# Side-chain substitutions in a nanobody designed against CspD

The target was the bacterial cold shock-like protein CspD.

Target sequence: MQSGVVKWFNNAKGYGFIVSESGEDEIFAHYSAITMDGYKTLKAGQNVVFKAEPGPKGLHATDIKAAETSE

Starting nanobody, numbered sequentially along the chain: EVQLLESGGGEVQPGGSLRLSCAASGFTLGDAIMSWYRQAPGKQREWVSTIDTGGGTSYAESVKGRFTISRDNAKNTLYLQMSSLRAEDTAVYYCAKLYVLEGDYPYLTYSWGQGTLVTVKP

Backbone model:
Amino acid sequence: MQSGVVKWFNNAKGYGFIVSESGEDEIFAHYSAITMDGYKTLKAGQNVVFKAEPGPKGLHATDIKAAETSE
Amino acid sequence: EVQLLESGGGEVQPGGSLRLSCAASGFTLGDAIMSWYRQAPGKQREWVSTIDTGGGTSYAESVKGRFTISRDNAKNTLYLQMSSLRAEDTAVYYCAKLYVLEGDYPYLTYSWGQGTLVTVKP
């Protein structure tokens, strides 16, 4: 698991992108990868922990959970 | 044709403030996901901040609390208000329009401005 910040998330389309803690990686985040309870959505600026896996066009997040929110 | 023109860079002392502007043309800025990136000499370009179409904002940890992204849709202009500047903020700052190329596997591509230099003198 690694830490990141949600860059943006489109609720209507159900996806967005996370930037890794280092700032070097931008990771695709689909709502189906969110493992926390409640509505499976993310917000811009939200702190998350996640696993990243390589995909054909870049990193994909799996097992996304809210970290400590600071909104 | 999408064009992004950054301005507002310059030389400041530590603790100083600057406001960067990015004049956009060829698209409606409020309909786009817009970001600021920066690149110090010899370093990789790094993400600074994003404002999404709904006005949601996000910041890299290194700038949170010091930088504010905003936009003026009437002027089609993106802003980055920088305060409490430090030597490590010295970089060329780029305005970027994000594109999501959708298909079976969405990915990002970008239109970039030419950049504006910010120098924080020690």

Every structure and binding outcome described here was computed, not measured.

## Mutant 1: P106V

Predicted affinity with P106V fell far below that of the starting design. The CDR3 proline had rested against target F28, whereas the valine mutant could not be placed reliably on CspD. Proline restrains the backbone, so its removal may have loosened the loop more than this interface could tolerate.

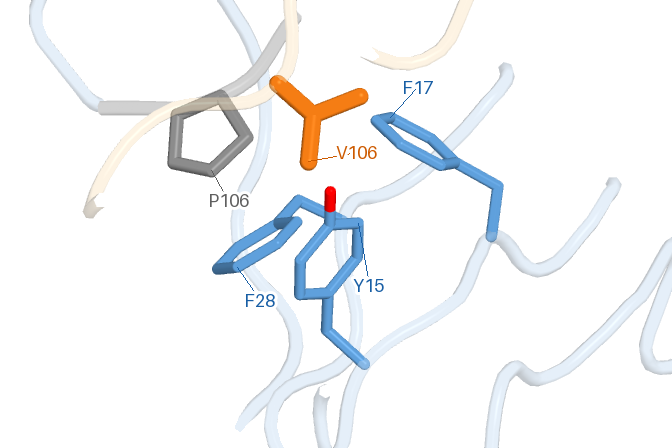
P106V laid onto the earlier pose, with the old side chain gray, the new one orange, and target Y15, F17 and F28 blue. Here and below, any dashes link polar atoms that lie close in one sampled model; the discussion ignores those that don't recur across predictions.

## Mutant 2: S58Q

S58Q appeared to hurt predicted binding severely. In CDR2, serine had hydrogen-bonded to the backbone of target K7 and fitted against K7 and A44. No dependable complex emerged with glutamine, which was perhaps too long to make the same bond.

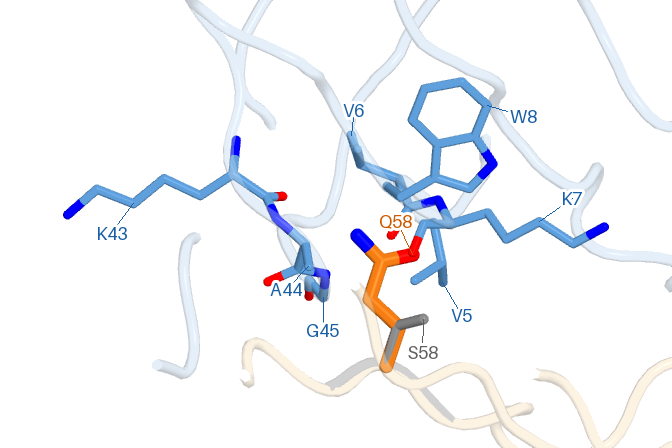
S58Q laid onto the earlier pose, near target residues including K7, W8 and A44.

## Mutant 3: Y59R/P106V

For modelled complex formation, Y59R/P106V meant a large loss. Binder Y59 had only grazed target V5, while binder P106 had met target F28. The mutant's position was uncertain, and because P106V alone had fared similarly, no separate cost could be assigned to Y59R.

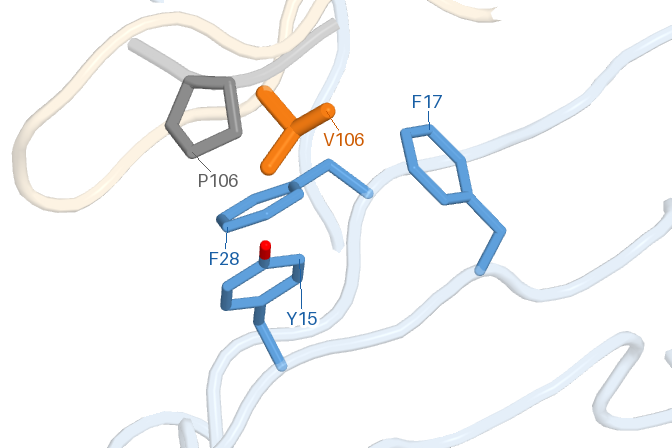
The P106V site of the double mutant, with target Y15, F17 and F28.

## Mutant 4: T50E

With T50E, the nanobody was predicted to rank below the starting design. The CDR2 threonine had lain against target K7. Glutamate offered that lysine an opposite charge but gave no convincing binding arrangement, possibly because the longer side chain fitted poorly.

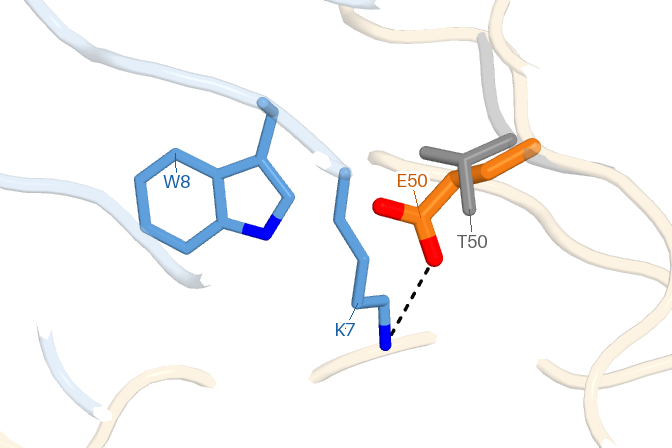
T50E beside target K7 and W8.

## Mutant 5: Y110E

When Y110E was introduced, predicted binding declined steeply. The CDR3 tyrosine had hydrogen-bonded to target E26. The mutant could not be positioned with confidence, but exchanging a hydrogen-bond donor for a carboxylate plausibly turned attraction into repulsion.

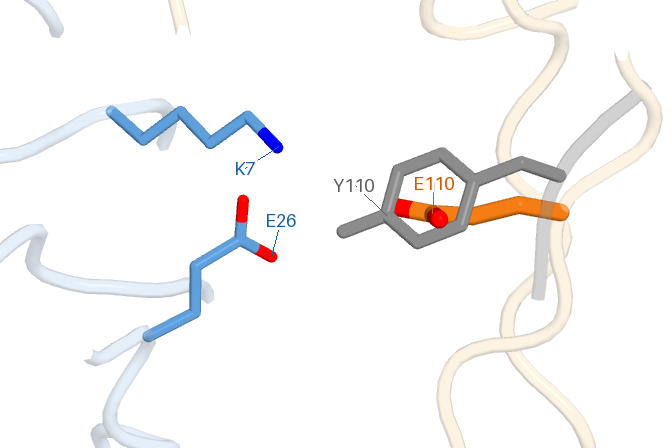
Y110E beside target K7 and E26.

## Mutant 6: Y105T/Y110N

After Y105T/Y110N, expected affinity was far lower, and the starting design remained the current lead. Binder Y105 had covered target G55, P56, K57 and H60 and hydrogen-bonded to the G58 backbone, while binder Y110 had reached target E26. The shorter replacements may have fallen short of these partners, although no reliable complex was obtained and their effects could not be separated.

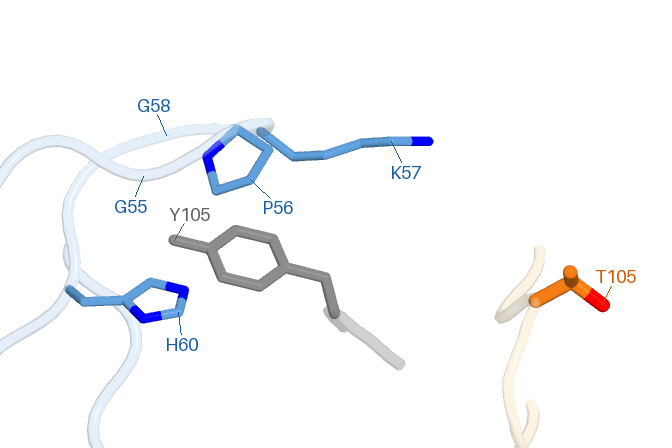
Y105T laid onto the earlier pose, with target G55, P56, K57, G58 and H60.

## Mutant 7: L98D

Predicted affinity with L98D improved on the current lead. Leucine in CDR3 had simply leaned on target K7, whereas aspartate formed a salt bridge with it. That pairing apparently outweighed losses elsewhere: binder E102 stopped packing against target Y15, and binder Y105 let go of target G55 and the G58 backbone. L98D was carried forward.

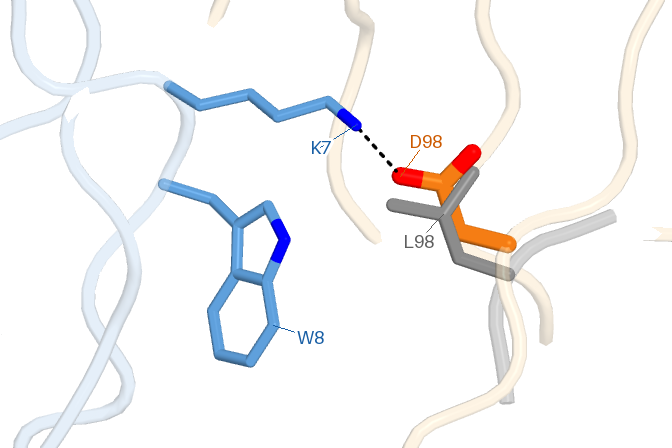
L98D beside target K7 and W8.

## Mutant 8: S35Q

S35Q seemed to hurt modelled binding and was dropped. The CDR1 serine had scarcely reached target K7, while glutamine pressed against it and formed a hydrogen bond. Binder D98 and Y110 gained hydrogen bonds to target W8 and K7, respectively, and binder L108 lost contact with target E26. These mostly added contacts did not explain the decline.

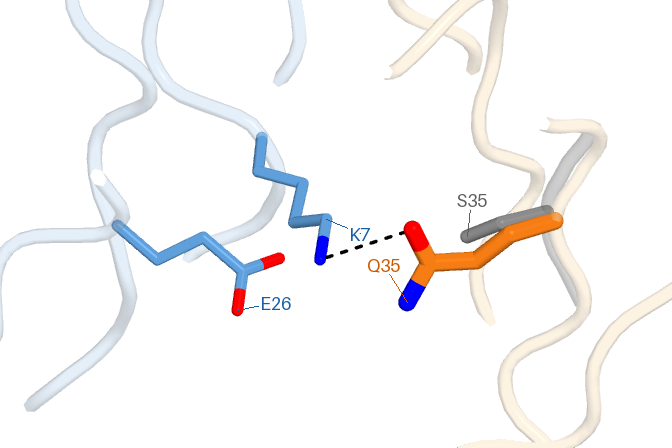
S35Q beside target K7 and E26.

## Mutant 9: Y59R/D98E

The consequence of Y59R/D98E for computed complex formation was a gain, and both mutations entered the current lead. Binder E98, one methylene longer than aspartate, kept the salt bridge to target K7, packed against that lysine and hydrogen-bonded to target W8. Binder R59 only brushed target V5 and G45. Elsewhere, binder S58 gained contact with target A44, and binder L108 parted from target E26. The contacts suggested glutamate as the main contributor, but neither mutation was tested alone.

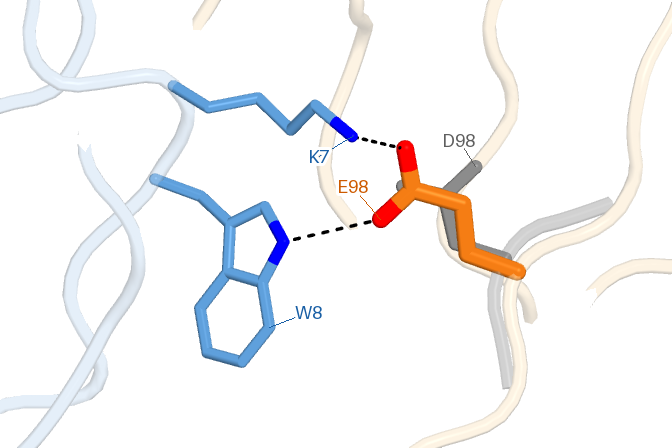
The D98E site of the double mutant, with target K7 and W8.

## Mutant 10: T50Y

With T50Y, the nanobody ranked below the current lead in predicted binding. Tyrosine kept threonine's contact with target K7 and extended to W8. However, binder I33 lost its packing against W8, as did binder E98 against K7, suggesting that the ring displaced useful neighbors.

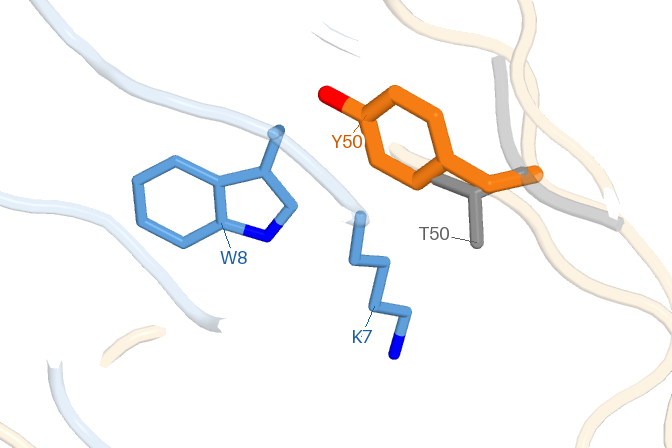
T50Y beside target K7 and W8.

## Mutant 11: P106F

When P106F was introduced, predicted binding held about steady. In the current lead, proline touched target Y15 and F28, and phenylalanine met the same aromatic partners. Contacts of binder S58 with target A44 and binder Y105 with target K7 lapsed. The larger ring brought no evident advantage and was not retained.

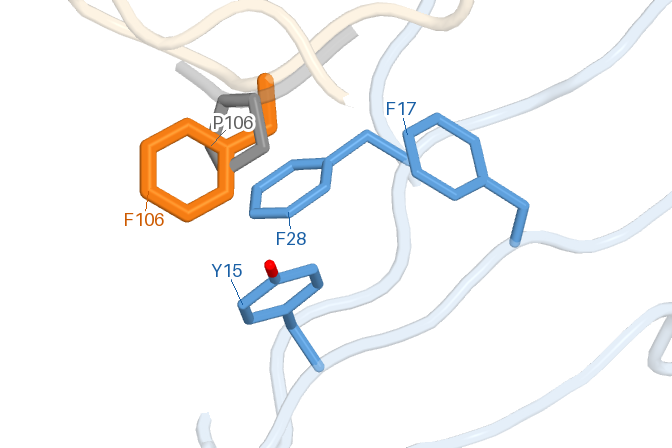
P106F beside target Y15, F17 and F28.

## Mutant 12: T50Q/D52W

After T50Q/D52W, the nanobody was expected to show a large loss in affinity. Glutamine, like threonine, lay against target K7. Binder D52 had skimmed target W8 and A44, and tryptophan made only glancing contact with W8. Binder Y110 gained a hydrogen bond to K7, but binder S58 and E98 no longer packed against it. Crowding around the lysine was a plausible cause, though neither mutation could be singled out.

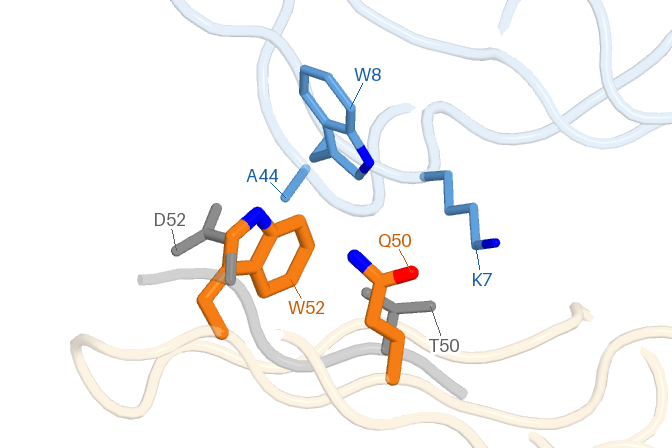
T50Q/D52W with target K7, W8 and A44.

## Mutant 13: T50A

Predicted affinity with T50A showed no real departure from the current lead, which kept its threonine. Alanine still touched target K7, although binder S58 drew away from target A44 and binder Y105 from target K57. Given the results with longer residues, small size seemed to matter more here than a hydroxyl group.

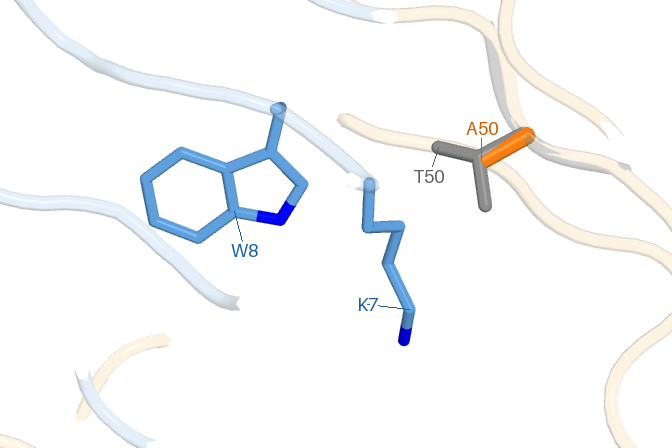
T50A beside target K7 and W8.

## Mutant 14: D52I

D52I seemed not to matter for predicted binding and was not kept. Isoleucine settled against target W8, which aspartate had hardly touched. Such a nonpolar contact suits an indole ring, yet it brought no clear benefit here.

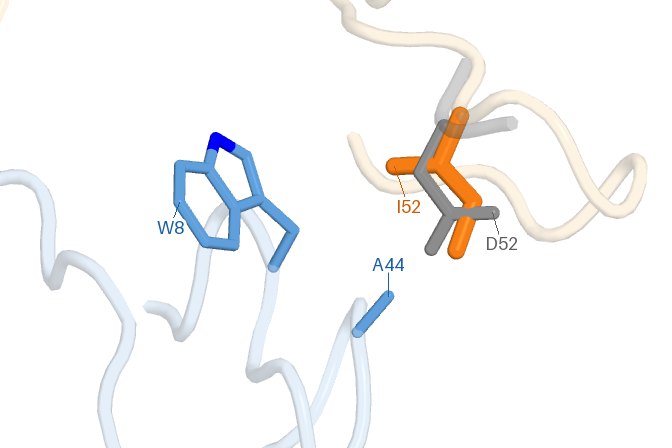
D52I beside target W8 and A44.

## Mutant 15: P106V

In the current lead, which carried R59 and E98, P106V produced a gain in modelled complex formation and was retained. Valine preserved proline's contacts with target Y15 and F28 and added F17, fitting its branched side chain against the aromatic patch. The same mutation had been very costly in the starting design, with or without Y59R. One inference was that anchoring by E98 allowed the loop to give up proline's rigidity and profit from better packing.

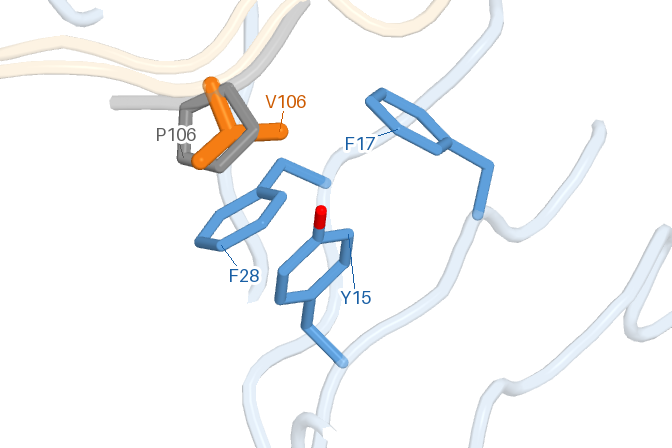
P106V beside target Y15, F17 and F28.

## Mutant 16: E102S

With E102S, the nanobody was predicted to bind less well than the current lead. The CDR3 glutamate had formed a salt bridge with target K13 and had both hydrogen-bonded to and rested on target Y15. Serine made no persistent target contact, presumably lacking the reach and charge.

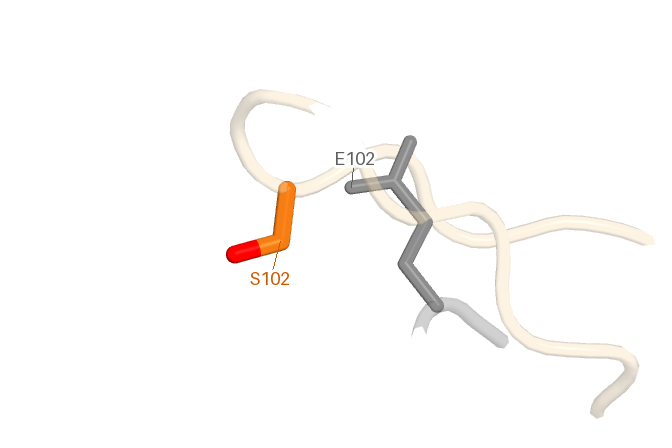
E102S with the old binder laid onto the new pose and no target residue near enough to draw.

## Mutant 17: V106L

When V106L was introduced, computed binding declined, so valine stayed. Leucine contacted target Y15 and F28 but missed F17. In the binder's framework, Q44 lost contact with target E24, E46 lost contact with target G23, and W47 lost its backbone hydrogen bond to G23. Leucine's different length and branching may have shifted how the whole nanobody sat.

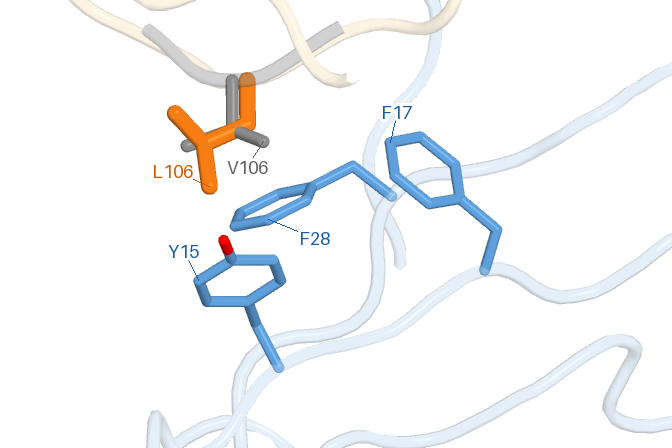
V106L beside target Y15, F17 and F28.

## The resulting design and the preferences of CspD

The best design overall carried Y59R/L98E/P106V. It ranked far above the start in predicted binding, and its interface was modelled with confidence.

Final sequence: EVQLLESGGGEVQPGGSLRLSCAASGFTLGDAIMSWYRQAPGKQREWVSTIDTGGGTSRAESVKGRFTISRDNAKNTLYLQMSSLRAEDTAVYYCAKEYVLEGDYVYLTYSWGQGTLVTVKP

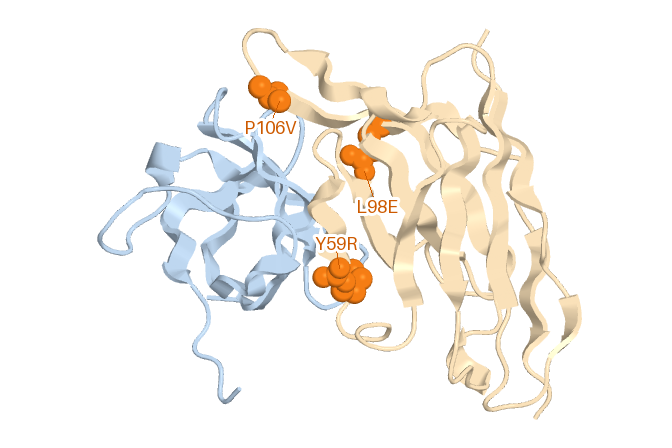
The final complex, with CspD pale blue, the nanobody pale orange and the side chains changed by Y59R/L98E/P106V as orange spheres.

The predictions favored a close fit around target K7. Binder position 98 did best with an acidic side chain, with glutamate also reaching target W8, while positions 35, 50 and 58 were best kept small. The binder's framework aromatics Y37 and W47 completed the lysine's surroundings.

On the target's aromatic surface of W8, Y15, F17 and F28, the favored design placed aliphatic I33, V100, V106 and L108, although valine at 106 helped only in the background containing E98. The predictions also favored keeping binder E102 opposite target K13 and Y15, and binder Y110 as a hydrogen-bond donor to target E26. Binder Y105 and Y107 lay along the target loop containing K57.

They disfavored added bulk around target K7, an acid facing target E26, serine at binder position 102 and leucine in place of valine at 106. Extra contacts alone did not reliably improve predicted binding, particularly when they came at the expense of existing ones.